# Designing a minibinder for a Sphingobacterium tetratricopeptide repeat protein

The target is a tetratricopeptide repeat protein from Sphingobacterium.

Target sequence: MANSDLRAIERYWQTLTLSSNLLYNADKFEEALLSYQCALASVELLNNHLTDCIYLEVPVIQVYIISCNNLANTYIALGDFEQADRMLKRVLYYLLHLVVHAQLDQNEIQSELKRATSAYQQFAEKTNMEKPKRALFFDLFKEQLFERE

Starting binder sequence: SSDKSQNNLANALASIASSFRDPKIQKKIKKKLKKLLSKLAKKKGLDSEEAKKIIEQDDDEVSFEELLKLILELSKEDFGGDPEGILKIKFDN

Computed backbone of the complex, before any changes:
Amino acid sequence: MANSDLRAIERYWQTLTLSSNLLYNADKFEEALLSYQCALASVELLNNHLTDCIYLEVPVIQVYIISCNNLANTYIALGDFEQADRMLKRVLYYLLHLVVHAQLDQNEIQSELKRATSAYQQFAEKTNMEKPKRALFFDLFKEQLFERE
Amino acid sequence: SSDKSQNNLANALASIASSFRDPKIQKKIKKKLKKLLSKLAKKKGLDSEEAKKIIEQDDDEVSFEELLKLILELSKEDFGGDPEGILKIKFDN
């Protein structure tokens, strides 16, 4: 994909996200949801070219996190806590996939992962998400990796 | 109340990222991730030969990336699925 195409996708995302923010701030959450979903889809195209985006200084990681969080906030406003839960977990899943790549700023990924996980836990506590709705991964992960008080 | 912030999920996931570049801590984490993989595969009812091969390998010969990628693949529904993007992210070698 040409570098001009990647920059065009970034500009499309910016324009779409700004217009979606206006819909969200006007409490038009169903319209905002559809528009933010289009914005996330455009960022997924950028992720297919992550190395080129890093070279071009297109901040695809930050853009992906912003898009997922915008969807989560919109789902919360609509009362769809199951979909909000999925969007917040998608941020965690994305960052965990990035952890092993030396080309990425490891301090940034570590910081974003801590921030995203804390945000997820706050969401889960506020919405009373029950254990059956939590991911099996998180239960097993906690059991196996951290036994310290 | 039972507020044990040191054991919360945020600190657990962040420690994976912080530990990746320290070989001694990475080796300890690999052993725990192999146990996680085994339990995850069993509880999901998955009979993966890839999981068995990685679990049986020497810790020094197992790739942390391969182990983590396999765990994430087996866990993708727990994270809300992987809609045609995250597992296809291309990284330079």

Every structure here, and every gain, loss or lack of change, is estimated by computation rather than measured.

## Binder helices 4 and 2 and the tail

What does p.Leu72Asn do in helix 4 of the starting binder, the initial baseline?

The predicted effect is strongly negative. Leu72 lies against target Tyr93, Leu96 and His97, and its backbone hydrogen-bonds to Tyr93. With asparagine, no reliable binding arrangement emerges, probably because a polar amide suits this largely hydrophobic patch poorly.

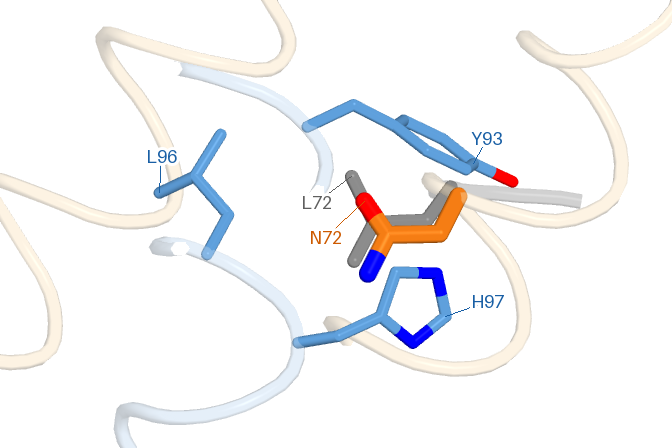
The p.Leu72Asn variant is overlaid on the earlier pose by target Tyr93, Leu96 and His97, with the old side chain gray, the new one orange and target residues blue. Only one of the repeated predictions is pictured each time, with dashes for its possible hydrogen bonds; a bond that most other predictions lack is treated as absent in the text.

How does p.Leu36Tyr in helix 2 fare alongside p.Asp78Glu in helix 4?

Their predicted effect is negative. Leu36 touches target Leu140, Phe141 and Gln144, while Asp78 hydrogen-bonds to the target's Phe137 backbone. Either larger side chain might spoil a close fit, but the variant's placement is too uncertain to tell.

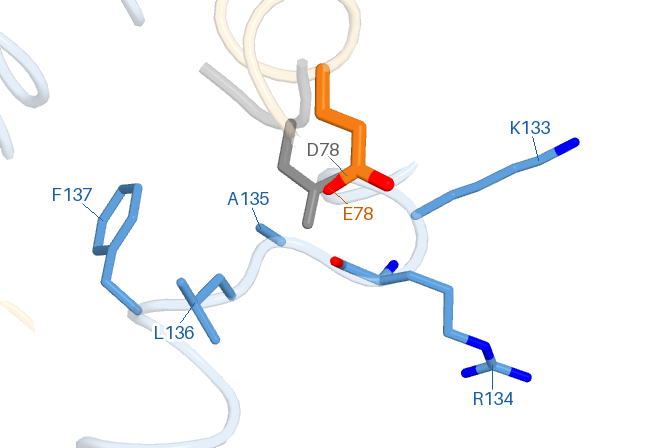
Replacement p.Asp78Glu is shown by target residues Lys133 to Phe137.

What follows from p.Glu84Ser and p.Phe91Leu in the binder's tail?

The predicted effect is positive, and this becomes the baseline. Glu84 has no lasting contact, whereas Ser84 hydrogen-bonds to target Glu44, Tyr64 and Arg90. Leu91 keeps phenylalanine's contacts with target Leu50 and His101, trading Leu98 for Thr51 and Gln103. A small, uncharged hydroxyl plausibly fits beside Glu44 better than another acid, though either replacement could explain the gain.

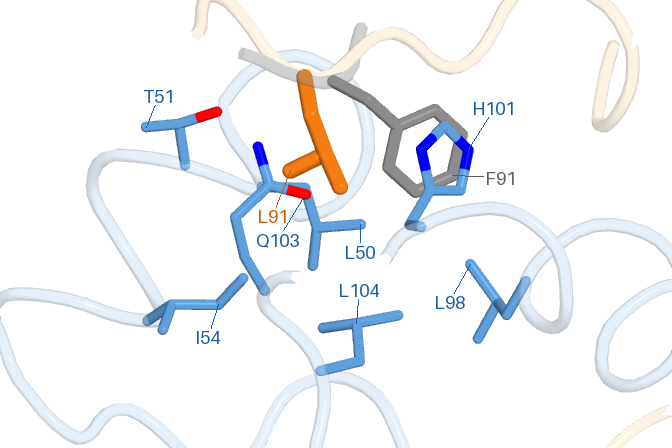
Replacement p.Phe91Leu appears with target residues including Leu50, Thr51, His101 and Gln103.

## Binder helix 1 and its neighbours

What happens when helix 1 receives p.Leu13Gln, p.Ala14Ile and p.Ser15Ala?

A large negative effect is predicted, with no dependable pose. Leu13 nestles among target Leu96, Leu113, Thr117, Phe137 and Phe141, while Ala14 and Ser15 only graze the target. Putting polar glutamine in that greasy cluster is the likeliest cause, although it is not tested alone.

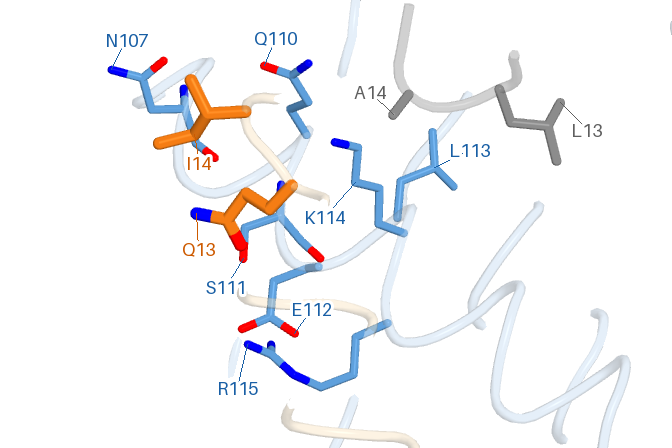
Replacements p.Leu13Gln and p.Ala14Ile are overlaid on the earlier pose near target Gln110, Leu113 and Lys114.

How do p.Ala14Asn and p.Phe20Tyr affect the same helix?

The predicted effect is negative. Asn14 settles against target Lys114, and Tyr20 touches target Val100 as phenylalanine does, its hydroxyl finding no partner there. Contacts lost elsewhere, including binder Leu13 with target Phe137, suggest a less snug fit.

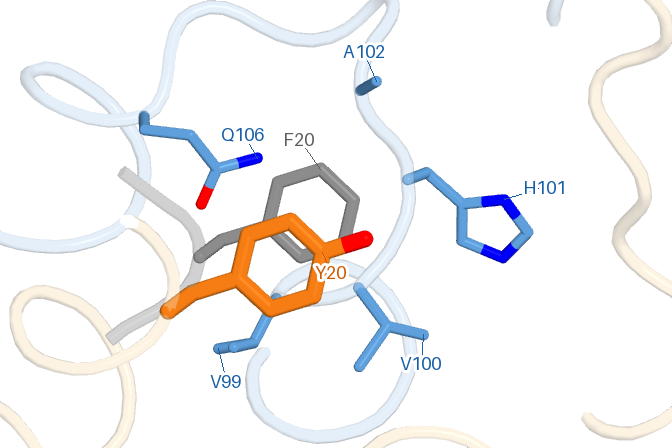
Replacement p.Phe20Tyr is drawn by target Val99 to Ala102 and Gln106.

What comes of combining p.Leu13Asp with p.Leu72Glu?

This step has a strongly negative predicted effect and leaves the pose unresolved. Both leucines meet hydrophobic target surface, sharing Leu96. Burying carboxylates there would cost them their water, an explanation consistent with the earlier polar replacements at these positions.

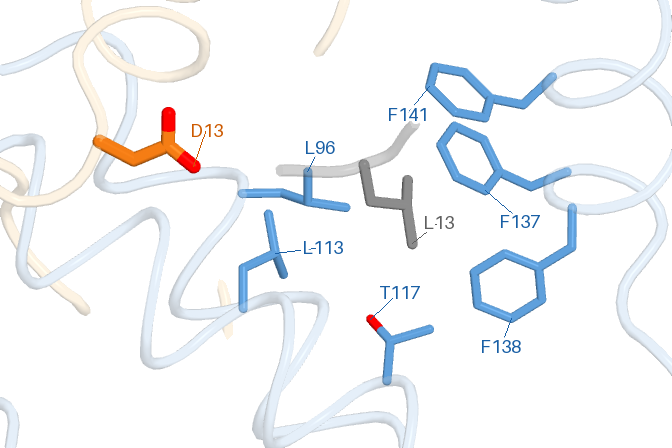
Replacement p.Leu13Asp is overlaid on the earlier pose among target residues including Leu96, Phe137 and Phe141.

How does the binder respond to p.Phe20His, p.Lys39Gln and p.Ser75Glu?

The predicted effect is sharply negative, and no trustworthy complex results. In the baseline, Phe20 touches target Val100, Lys39 forms a salt bridge with target Glu143, and Ser75 rests on target Phe137. Losing the bridge or pressing an acid against an aromatic ring could each hurt; histidine's share is unknown.

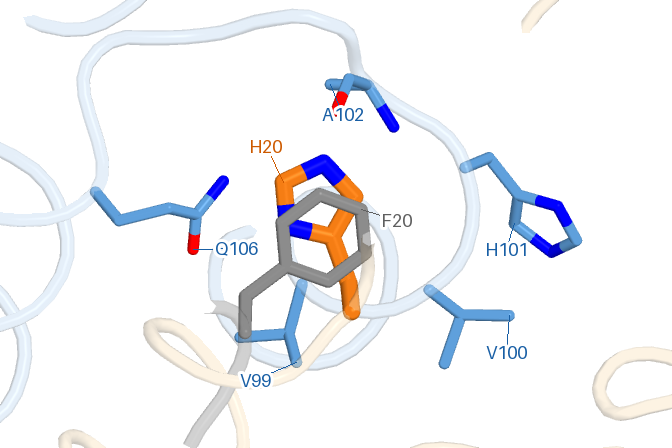
Replacement p.Phe20His is seen near target Val99 to Ala102 and Gln106.

What about p.Ala12Val, p.Glu65Gln and p.Asp78Asn together?

Prediction gives a large negative effect. Ala12 faces target Phe141, Leu145 and Phe146, Glu65 touches target Val100, and Asp78 bonds to the target's Phe137 backbone. Branched valine might crowd the helix, or asparagine weaken that bond, but without a credible pose the cause remains open.

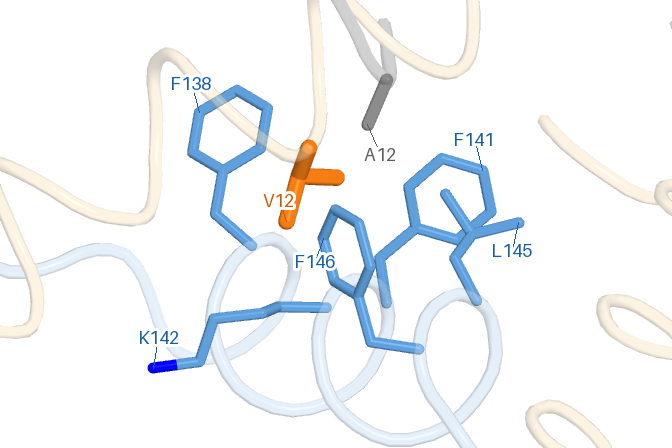
Replacement p.Ala12Val is shown with target residues including Phe141, Leu145 and Phe146.

What does p.Phe20Arg do by itself?

Its predicted effect is positive, so it joins the baseline. Phenylalanine simply leans on target Val100. Arginine hydrogen-bonds to the backbone of target Val99 and Val100 and lies along Val99, Ala102 and Gln106. Its reach and hydrogen-bond donors probably suit this helix end, where backbone carbonyls tend to be exposed.

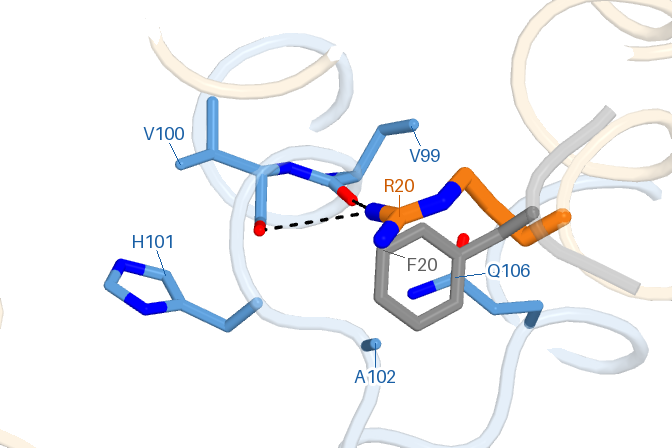
Replacement p.Phe20Arg appears beside target Val99 to Ala102 and Gln106.

How does p.Ala12Leu compare with this baseline?

The effect is predicted to be negative. Leucine touches target Phe141 and Leu145, just as alanine does, while distant binder Pro83 loses target Arg90. The extra bulk finds no new partner, though these contacts do not clearly explain the decline.

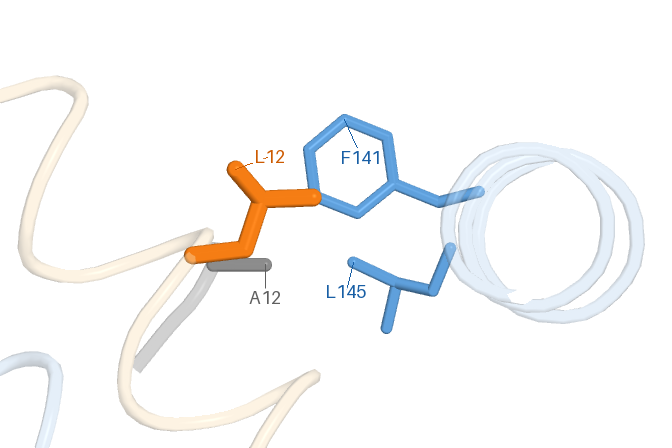
Replacement p.Ala12Leu is drawn against target Phe141 and Leu145.

What results from p.Gln6Ile, p.Ser18Ala and the reversion p.Arg20Phe?

The predicted effect is heavily negative. Ile6 stays by target Gln121 but lacks glutamine's hydrogen bond to Glu125, and Ala18 lets go of target Gln110. Phe20 touches target Val99 and Val100 without arginine's backbone bonds. Given the previous comparison of those two residues, the reversion probably explains part of the loss.

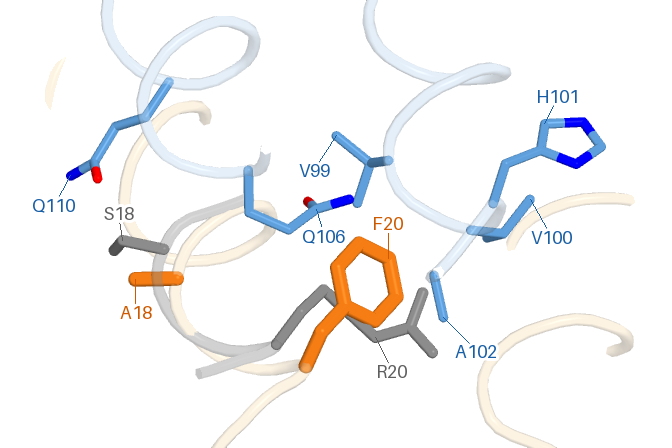
Replacements p.Arg20Phe and p.Ser18Ala are shown near target Val99, Val100, Gln106 and Gln110.

## Across the binder's helices and loops

What do p.Lys43Asn in helix 2 and p.Glu73Asp in helix 4 bring?

They bring a negative predicted effect. Lys43 spans target Leu136 and Leu140, but asparagine reaches only Leu136. Either acid at position 73 merely brushes target Tyr93. Lysine's long carbon chain may therefore be useful packing material, though the replacements are not separated.

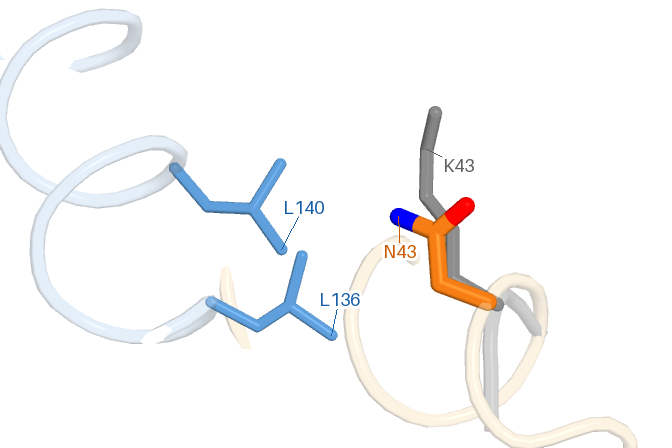
Replacement p.Lys43Asn is seen by target Leu136 and Leu140.

How does p.Ala17Ser in helix 1 fare with p.Gly80Asn in the tail?

The predicted effect is strongly negative. Ser17 keeps alanine's contacts with target Ile109 and Gln110 and adds hydrogen bonds to Gln106 and Gln110. Asn80 bonds to target Arg86, as the glycine backbone does. The contacts do not explain the drop; lost glycine flexibility or a partly buried hydroxyl might.

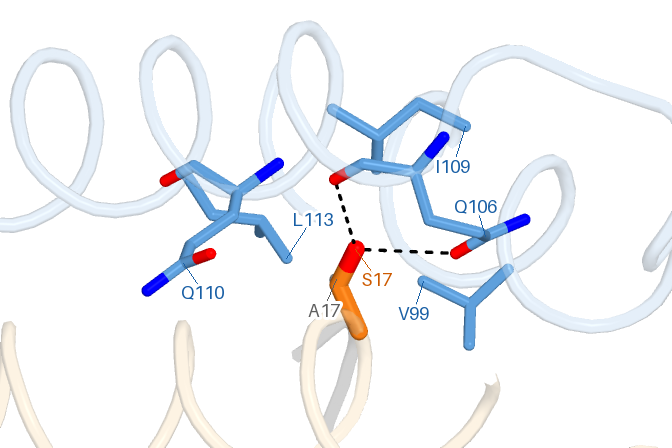
Replacement p.Ala17Ser appears with target residues including Gln106, Ile109 and Gln110.

What happens with p.Ala17Val and, in helix 4, p.Leu68Phe?

A large negative effect is predicted. Val17 touches target Gln106 instead of Ile109 and Gln110, while Phe68 keeps target Val100 but exchanges Val99 for Leu96. Binder Gln6 and Leu9 also lose contacts, suggesting that the added bulk displaces helix 1.

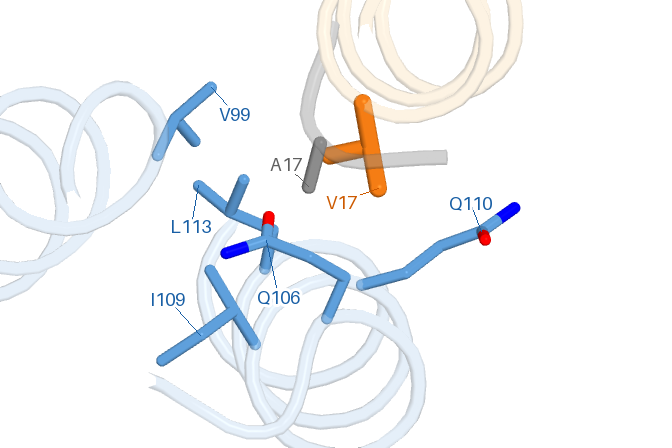
Replacement p.Ala17Val is drawn near target residues including Gln106, Ile109 and Gln110.

What follows from p.Lys35Glu, p.Phe64Leu and p.Ile86Val?

Together, their predicted effect is sharply negative. Glu35 retains little of lysine's contact with target Gln144, and Leu64 leaves target Val99, only skimming Val100. Val86 keeps target Tyr94 and swaps Arg90 for Tyr93 and His97. Shorter side chains may loosen the fit, but none can be singled out.

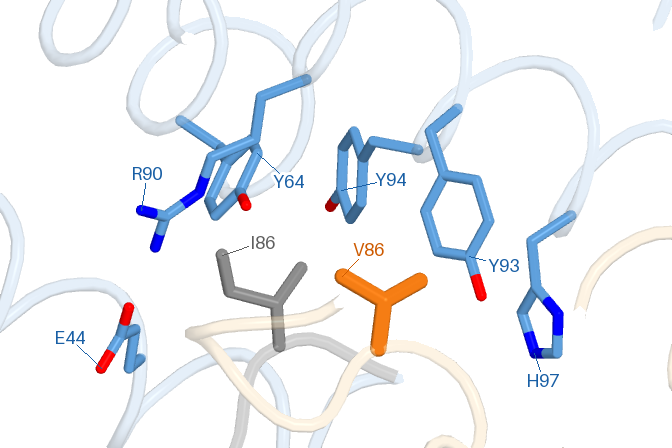
Replacement p.Ile86Val is shown among target residues including Arg90, Tyr93, Tyr94 and His97.

What does p.Leu68Tyr do alone?

The predicted effect is strongly negative. Tyrosine keeps leucine's contacts with target Val99 and Val100 and hydrogen-bonds to the Leu96 backbone. However, binder Gln6, Leu9 and Ala10 lose contacts. As with phenylalanine here, a ring seems to disturb the seating of helix 1.

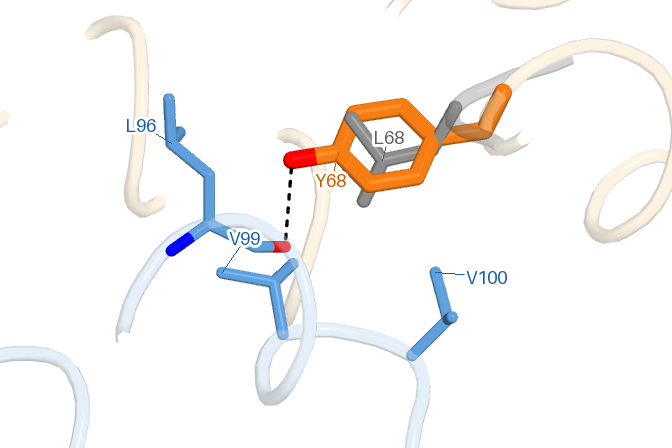
Replacement p.Leu68Tyr appears beside target Leu96, Val99 and Val100.

How do p.Gln6Glu and p.Ile16Leu in helix 1 fare with p.Glu61Lys in a loop?

The predicted effect is positive, and all three enter the baseline. Glu6 still touches target Gln121 but gives up the Glu125 hydrogen bond and approaches like charges on Glu125 and Glu130. Leu16 keeps isoleucine's contact with target Phe141, and neither residue at position 61 steadily touches the target. These contacts leave the gain unexplained, although leucine favors helices and binder Leu13 regains target Leu96.

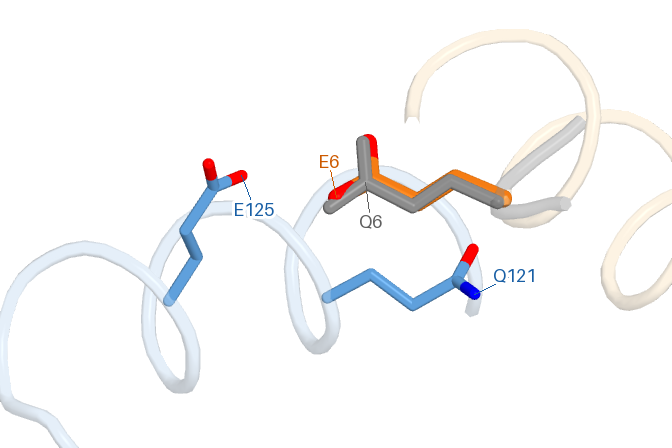
Replacement p.Gln6Glu is seen by target Gln121 and Glu125.

## The whole interface

The best design carries p.Gln6Glu, p.Ile16Leu, p.Phe20Arg, p.Glu61Lys, p.Glu84Ser and p.Phe91Leu. It is predicted to be far better than the start, with a confidently modelled interface.

Final binder sequence: SSDKSENNLANALASLASSRRDPKIQKKIKKKLKKLLSKLAKKKGLDSEEAKKIIEQDDDKVSFEELLKLILELSKEDFGGDPSGILKIKLDN

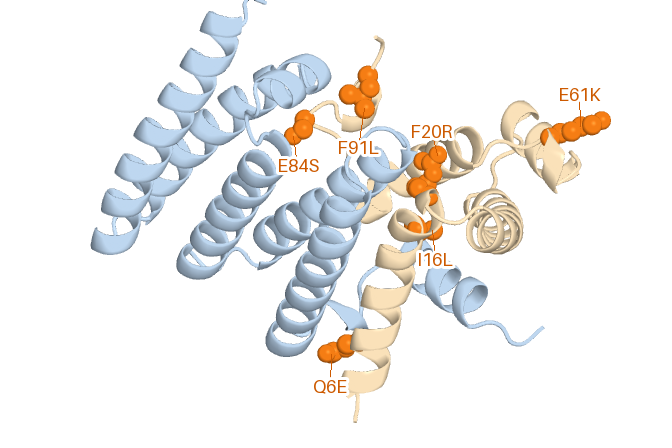
The final complex shows the target in pale blue, the binder in pale orange and side chains that differ from the start as orange spheres.

The predictions favor hydrophobic coverage of target Tyr93, Leu96, Phe137 and Phe141, supplied by binder Leu13 and Leu72 together with Leu9, Leu36 and Phe79. Around that core, they favor arginine at binder position 20 to reach the target's Val99 and Val100 backbone, leucine at 68 and alanine at 12. Support from combined replacements is less direct for Ala17, Asp78, Gly80, the long lysines at 39 and 43, and Ser84 paired with Leu91.

The modelled outcomes argue against polar or acidic side chains at binder positions 13 and 72, rings at 68 and extra bulk at 12 or 17. An added hydrogen bond is not enough on its own: it appears to help when the surrounding packing can accommodate it.